The target was a DNA-binding NarL/FixJ family response regulator from Alphaproteobacteria.

Target sequence, possibly a single domain: MSEAKTVVIVEDEFLIANYLDGLCKQMSVEVLGLAAKADEALSLISETKPQYILMDVRLQGRRDGVDVSNAVHAERPETRIVFITGSNEPPTLDRINTDDPFRVLIKPINPSELREAFGLD

Starting nanobody binder, numbered sequentially along the chain: EVQLVESGGGLVQPGRSLTLSCAASGFLSDDPIYGWYRQAPGKQRELVAAIRGDRTEYADSVKGRFTISRDNAKNSIYLQMNSLRPEDTALYYCARFKYGPNAGDPVWGQGTQVTVSS

Predicted structure:
Amino acid sequence: MSEAKTVVIVEDEFLIANYLDGLCKQMSVEVLGLAAKADEALSLISETKPQYILMDVRLQGRRDGVDVSNAVHAERPETRIVFITGSNEPPTLDRINTDDPFRVLIKPINPSELREAFGLD
Amino acid sequence: EVQLVESGGGLVQPGRSLTLSCAASGFLSDDPIYGWYRQAPGKQRELVAAIRGDRTEYADSVKGRFTISRDNAKNSIYLQMNSLRPEDTALYYCARFKYGPNAGDPVWGQGTQVTVSS
Repeated sequence: MSEAKTVVIVEDEFLIANYLDGLCKQMSVEVLGLAAKADEALSLISETKPQYILMDVRLQGRRDGVDVSNAVHAERPETRIVFITGSNEPPTLDRINTDDPFRVLIKPINPSELREAFGLD
Repeated sequence: EVQLVESGGGLVQPGRSLTLSCAASGFLSDDPIYGWYRQAPGKQRELVAAIRGDRTEYADSVKGRFTISRDNAKNSIYLQMNSLRPEDTALYYCARFKYGPNAGDPVWGQGTQVTVSS
């Protein structure tokens, strides 16, 4: 049995955040918290030090998910960031790829793709 | 500490309307998120509407028919349900959610039954 994985979910749309939280729990991935904004996310990630982050590219405010990812990796480069993006966000794909993300998933989130991202088959 | 009390459920005919109410009391976070879930017999509980500040979100199954709203002065959350269908029959729960560390199960009310039957 593999050790339990830990995750922080960064998503400002509550229905999506609730869906992701439920999927993670069904996969026995420990959700350490949820954040909707960049500053909340950075504080939460610093406190909980998750192995994984499910990171929506779009967030409220000036900073987006890529900005959060850059800040996280400056301090903890080992953190695995899984970006989540909508099909209508092609201009941000180039921006995402400059961060060298662990994974990029396209909404709506396929449960099998999420399981694979956590290394759970 | 936080308590939620739902009301307004009942038996209604298809095509009619019903308004659910949820009175919230106790300590509330700075940016509370409220939602309405429903659970039909033998099915999983599903989130159908949520509100945070001015922002509302709806499940596709209820978009255009249901409206969530909030009265901050009364600490109350409402679900206006129009054009009700038999598949809307369920126990409806008001829930308060939080973001932050250890975000987990919502705080739930006791539920109010809505039955849509001819």

None of these binders was made or assayed; all structures and outcomes are predictions.

## Variant 1

Tryptophan in place of each of the binder's Glu57, Tyr58 (both CDR2) and Gly100 (CDR3) ranked far worse than the starting design. Glu57 had hydrogen-bonded to the backbone of target Phe14 and Leu15, Tyr58 had grazed target Leu15, and Gly100 had shared a backbone hydrogen bond with target Leu34. The variant could not be placed reliably, so its contacts were unknown.

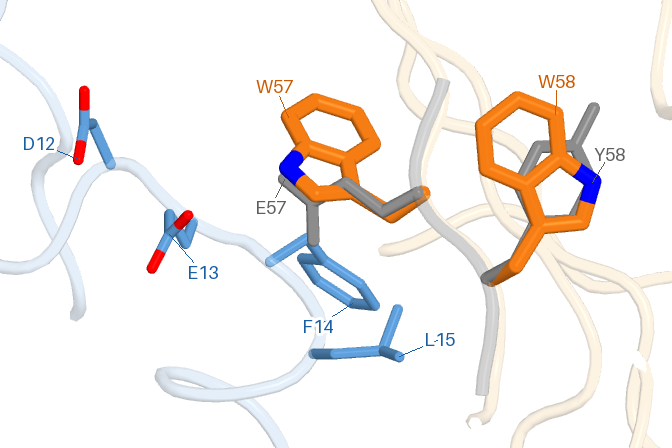
Tryptophans in place of Glu57 and Tyr58, overlaid on the earlier pose, with old side chains gray, new ones orange and target residues Asp12 to Leu15 blue. Throughout, dashed lines are the polar contacts of just the one model drawn; the text follows the consensus of the predictions, so the two can differ.

## Variant 2

Tryptophan in place of Phe97 and glycine in place of Asn102, both in CDR3, came out ahead in the prediction. Trp97 kept the contact with target Phe14, and its larger ring also reached target Asp21 and Leu34, a plausible source of the gain. Gly102 retained the backbone bond to target Leu32, which needs no side chain. Binder Arg52 gained a salt bridge to target Glu40, while binder Tyr99 lost its bond to the target's Glu11 backbone. This variant became the current lead.

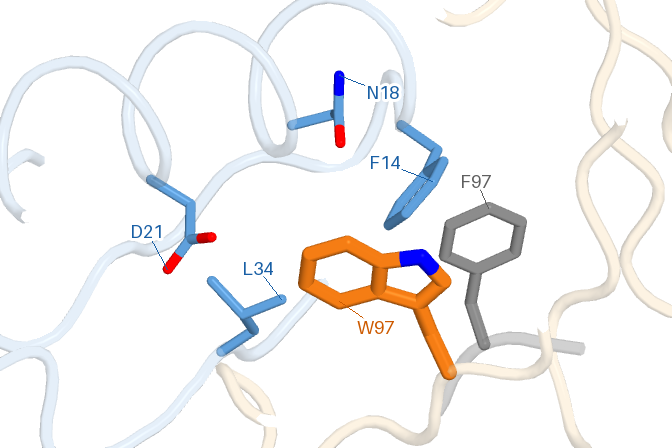
Tryptophan in place of Phe97, with target Phe14, Asp21 and Leu34.

## Variant 3

Valine in place of Gly100 with tryptophan in place of Pro101 was predicted to be very damaging to the current lead. Trp101 still lay against target Leu44, but the backbone bonds to target Leu34 and Leu32 both disappeared. The loop may depend on glycine's small size and conformational freedom.

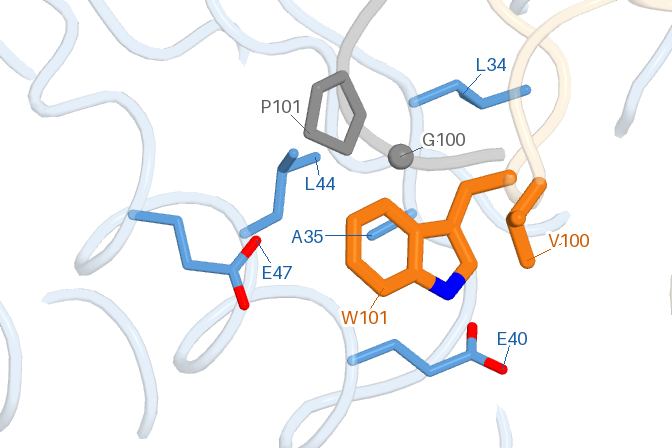
Valine and tryptophan in place of Gly100 and Pro101 near target Leu34 and Leu44, with the old binder overlaid on the new pose.

## Variant 4

With proline in place of Ile33 (CDR1) and serine in place of Arg52 (CDR2), the design ranked far worse. Position 33 still contacted target Phe14, but the short, neutral serine could not replace the salt bridge to target Glu40.

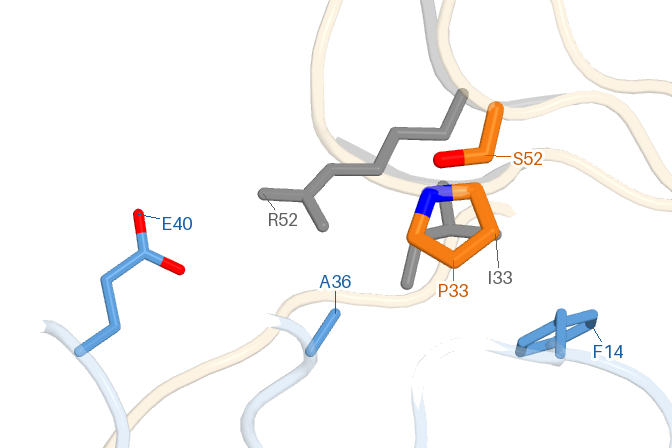
Proline and serine in place of Ile33 and Arg52, with target Phe14 and Glu40.

## Variant 5

Valine in place of Ile33 and isoleucine in place of Pro101 were expected to hurt considerably. Val33 stayed on target Phe14, and Ile101 added target Glu47 and Thr48 to the Leu44 contact. Binder Trp97, however, lost target Asp21 and Leu34, suggesting that CDR3 had shifted.

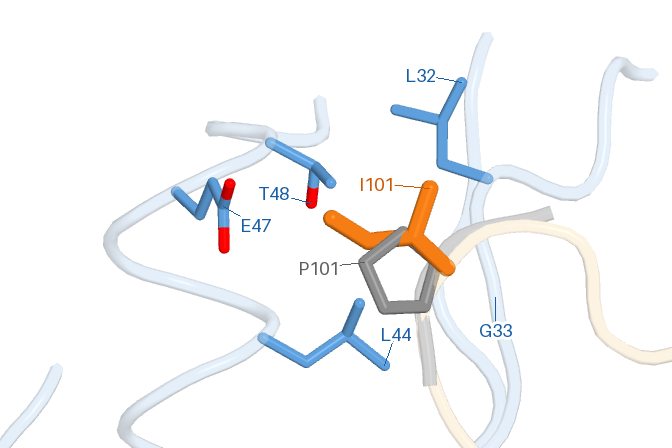
Isoleucine in place of Pro101, beside target Leu44, Glu47 and Thr48.

## Variant 6

Serine in place of Ala59 (CDR2) with tyrosine in place of Ala103 (CDR3) was inferior by the score. Position 59 remained at the edge of target Leu15. Tyr103 kept target Leu34 but lost Gly33, and binder Gly104 lost its backbone bond to target Lys25, perhaps because the ring crowded the loop.

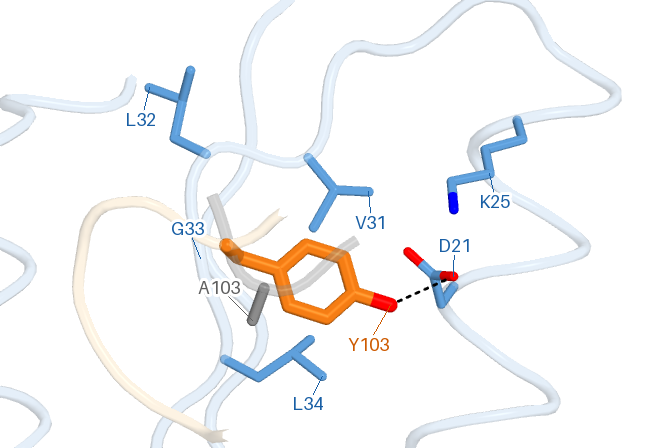
Tyrosine in place of Ala103, with target Lys25, Gly33 and Leu34.

## Variant 7

Asparagine in place of Arg52 and leucine in place of Glu57 came out far behind in the prediction. The salt bridge to target Glu40 was lost. Leu57 still touched target Phe14, but a hydrocarbon side chain cannot accept the hydrogen bonds that glutamate had received from the target backbone.

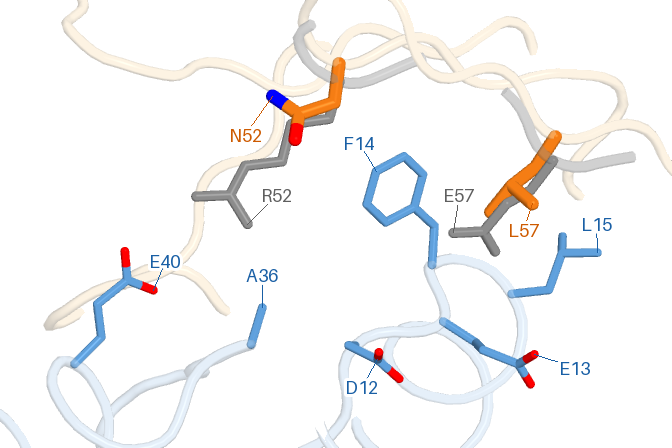
Asparagine and leucine in place of Arg52 and Glu57, with target Phe14, Leu15 and Glu40.

## Variant 8

A variant with glycine in place of Tyr99 and tyrosine in place of Gly104, both in CDR3, ranked far worse. Removing the Tyr99 ring ended its packing against target Leu34, Ala35 and Ala36. Tyr104 exchanged the bond to target Lys25 for one to Asp21 and reached Leu34, apparently without compensating.

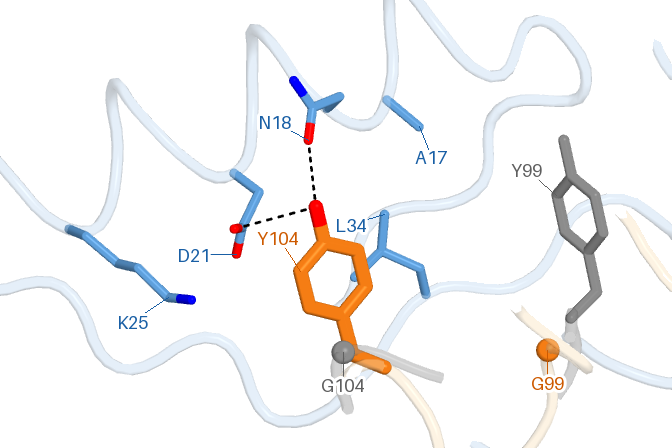
Glycine and tyrosine in place of Tyr99 and Gly104 near target Asp21 and Leu34, with the old binder overlaid on the new pose.

## Variant 9

Phenylalanine in place of Trp97, arginine in place of Ala103 and serine in place of Gly104 were together predicted to be damaging. Phe97 reached only target Phe14, and Ser104 made no lasting contact. Arg103 gave up alanine's packing and brought a positive charge near target Lys25, probably a repulsive pairing.

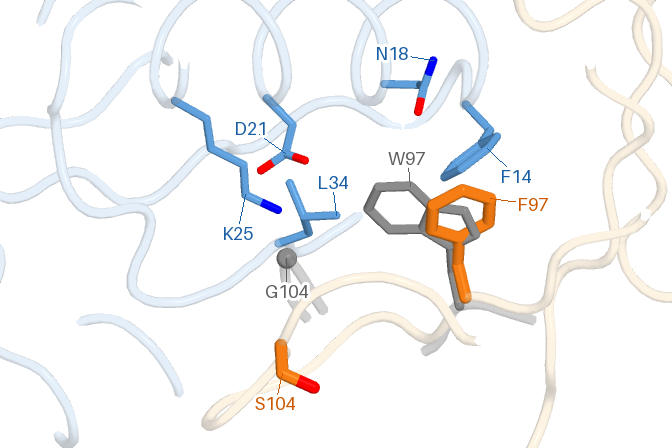
Phenylalanine and serine in place of Trp97 and Gly104, with target Phe14 and Lys25.

## Variant 10

Serine in place of Arg52 with aspartate in place of Gly100 was far inferior by the score. The original residues had bonded to target Glu40 and Leu34, respectively. No dependable model of the complex emerged to explain the decline.

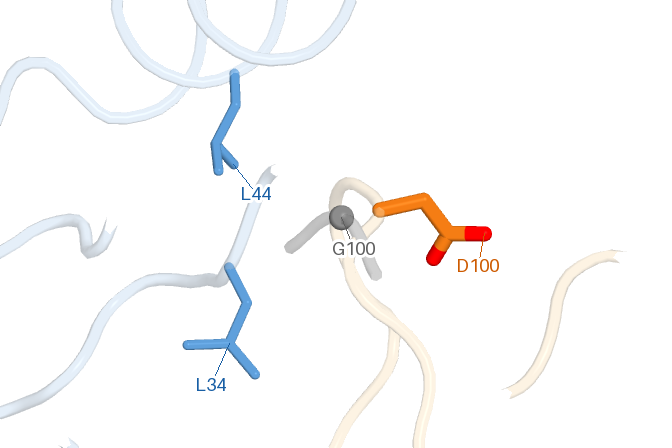
Aspartate in place of Gly100, overlaid on the earlier pose near target Leu34 and Leu44.

## Variant 11

Lysine in place of Arg55 (CDR2) and isoleucine in place of Pro106 (CDR3) ranked worse. Lys55 kept the salt bridge to target Asp12, adding a bond to its backbone and contact with target Phe14. Ile106, unlike the proline, brushed target Asn18. Binder Leu47 lost target Phe14, and Trp97 lost target Asp21. These mixed changes did not clearly explain the result.

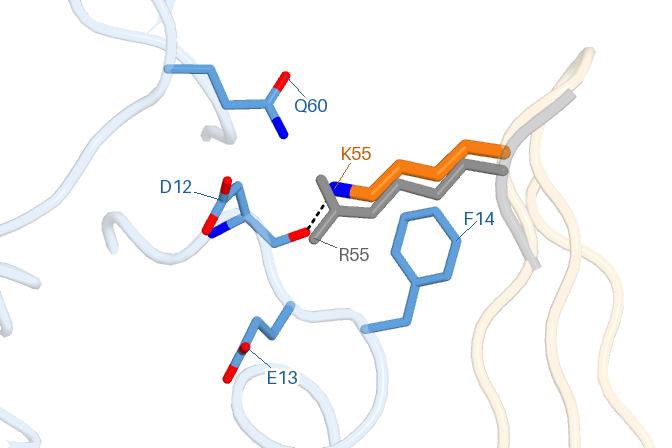
Lysine in place of Arg55, with target Asp12, Glu13 and Phe14.

## Variant 12

Tyrosine in place of Ile33, alanine in place of Tyr58 and serine in place of Pro101 were expected to hurt greatly. Contacts at positions 33 and 58 were essentially unchanged. The polar Ser101 only skimmed target Leu44, where proline had packed, which may have contributed.

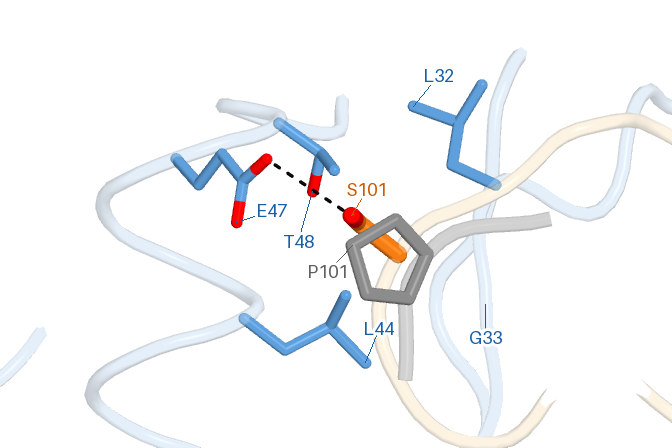
Serine in place of Pro101, near target Leu32, Leu44 and Thr48.

## Variant 13

With tyrosine in place of Gly100 and tryptophan in place of Pro101, the design came out behind in the prediction. Tyr100 took over the contact with target Leu44, and Trp101 moved to target Phe14 and Leu34. The new packing seemingly did not offset losing the backbone bonds to target Leu32 and Leu34.

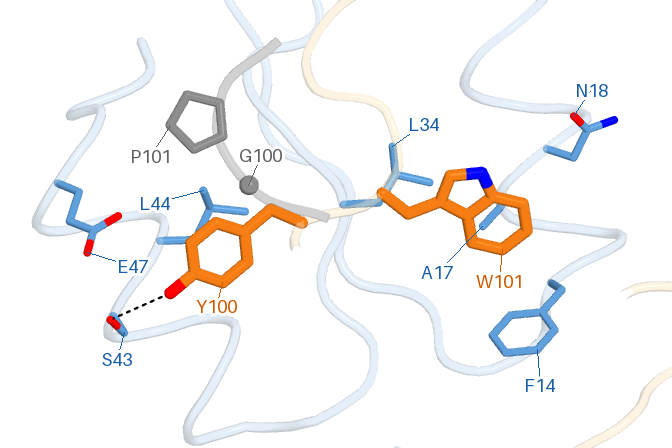
Tyrosine and tryptophan in place of Gly100 and Pro101 near target Phe14, Leu34 and Leu44, with the old binder overlaid on the new pose.

## Variant 14

Tyrosine in place of Pro32 (CDR1), lysine in place of Arg55 and arginine in place of Lys98 (CDR3) were predicted to be advantageous. Positions 32 and 98 made no stable target contact before or after. Lys55 traded the salt bridge with target Asp12 for a bond to its backbone and joined binder Ala50 and Arg52 in new packing against target Phe14. Binder Tyr99 regained its bond to target Glu11, although Arg52 lost target Glu40.

Closer enclosure of target Phe14 may have helped, but variant 11 had shown similar gains with Lys55 and ranked worse, so no single mutation could be credited. All three were carried forward in the current lead.

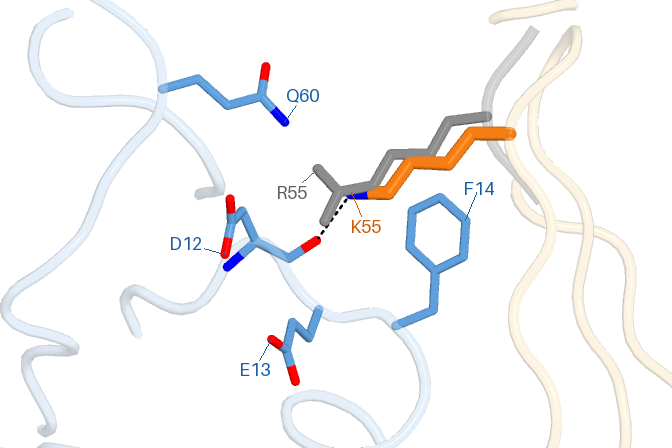
Lysine in place of Arg55, beside target Asp12, Phe14 and Gln60.

## Variant 15

Isoleucine in place of Tyr58 and methionine in place of Tyr99 ranked far worse than the current lead. Position 58 stayed peripheral. Met99 still covered target Leu34 to Ala36 but lost target Phe14 and the bonds to the Glu11 and Asp12 backbone, suggesting that tyrosine's ring and hydroxyl both mattered.

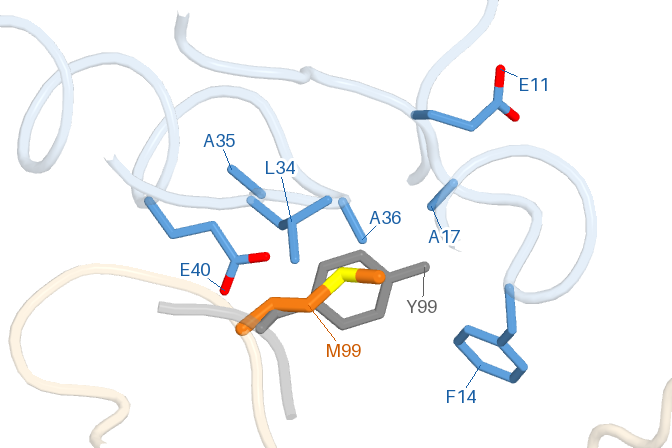
Methionine in place of Tyr99, with target Glu11, Phe14 and Leu34 to Ala36.

## Variant 16

Phenylalanine in place of Gly100 with valine in place of Ala103 was far inferior by the score. Phe100 lay against target Glu40, Ser43 and Leu44, and Val103 against target Gly33. The backbone bond to target Leu34 vanished, as did binder Tyr99's hydrogen bonds, so the added bulk probably displaced the loop.

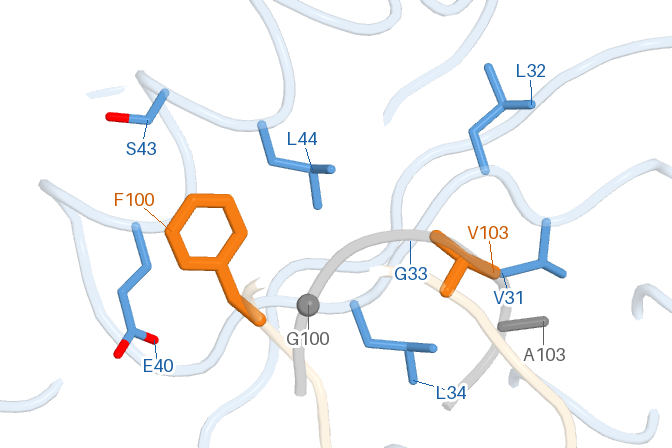
Phenylalanine and valine in place of Gly100 and Ala103, with target Gly33, Leu34 and Leu44.

## Variant 17

Threonine in place of Arg52 and tryptophan in place of Tyr99 came out far behind in the prediction. Both original residues had bordered target Phe14. Tryptophan is bulkier than tyrosine and lacks its hydroxyl, but the binding orientation was too uncertain to identify a cause.

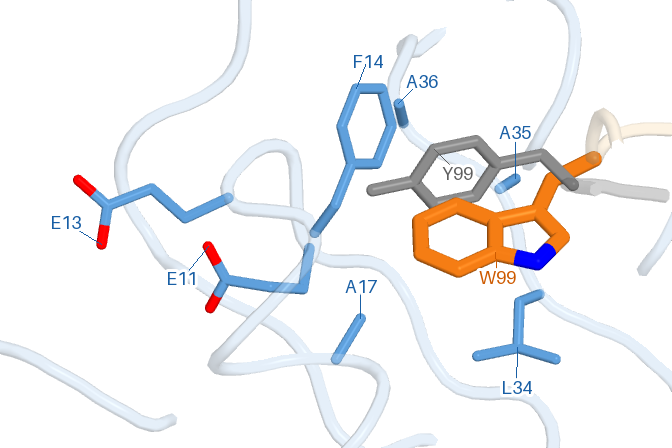
Tryptophan in place of Tyr99, with target Glu11, Phe14 and Leu34.

## Variant 18

Leucine in place of Ala50 and serine in place of Arg52, both in CDR2, were predicted to be severely damaging. Both positions had contacted target Phe14. Leucine may have overfilled that space, although no trustworthy pose was obtained.

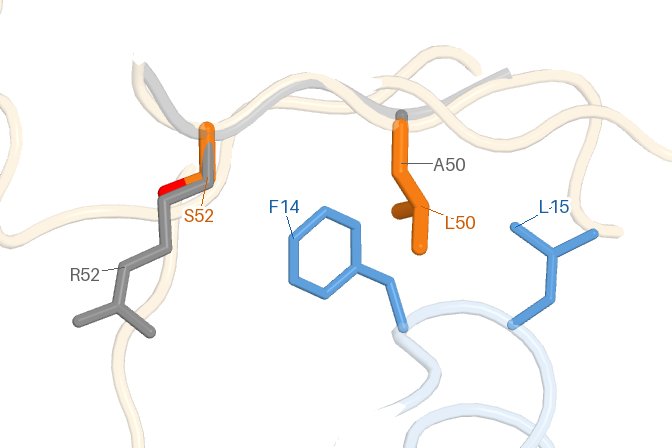
Leucine and serine in place of Ala50 and Arg52, overlaid on the earlier pose near target Phe14 and Leu15.

## Final design and target preferences

Variant 14 was the best overall and ranked far better than the start, with a confidently predicted interface. It carried Trp97 and Gly102 from variant 2, plus Tyr32, Lys55 and Arg98.

Final sequence: EVQLVESGGGLVQPGRSLTLSCAASGFLSDDYIYGWYRQAPGKQRELVAAIRGDKTEYADSVKGRFTISRDNAKNSIYLQMNSLRPEDTALYYCARWRYGPGAGDPVWGQGTQVTVSS

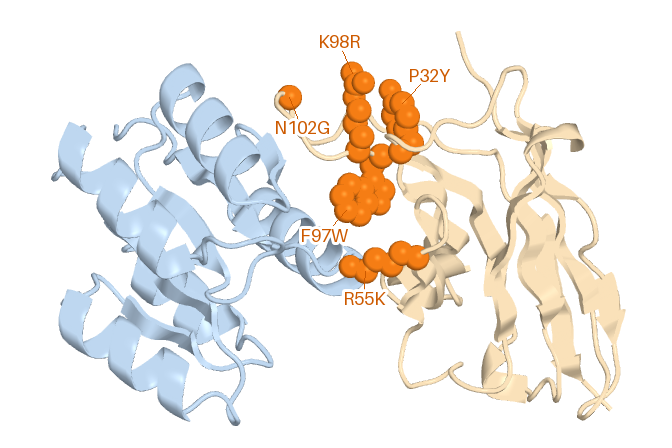
The final complex, with the target pale blue, the binder pale orange and side chains that differ from the start as orange spheres.

Because mutations always came in groups, preferences at single positions are inferences. The predictions favored surrounding target Phe14 with nonpolar surface from binder Ile33, Ala50, Trp97 and Tyr99 and the long side chains of Arg52 and Lys55. They also favored hydrogen bonds to the target backbone between Glu11 and Leu15, supplied by binder Lys55, Glu57 and Tyr99. In the binder framework, Tyr37 and Leu47 contacted target Asn18 but were never varied.

In CDR3, the predictions favored a compact tip: glycines at 100 and 102 pairing with the backbone of target Leu34 and Leu32, proline at 101 against target Leu44, and a small residue at 103. They disfavored every variant that enlarged Gly100 or Ala103, shortened Arg52, or replaced Ile33, Glu57, Tyr99 or Pro101. By these predictions, a binder should avoid positive charge beside target Lys25 and bulky side chains that gain packing at the expense of backbone hydrogen bonds.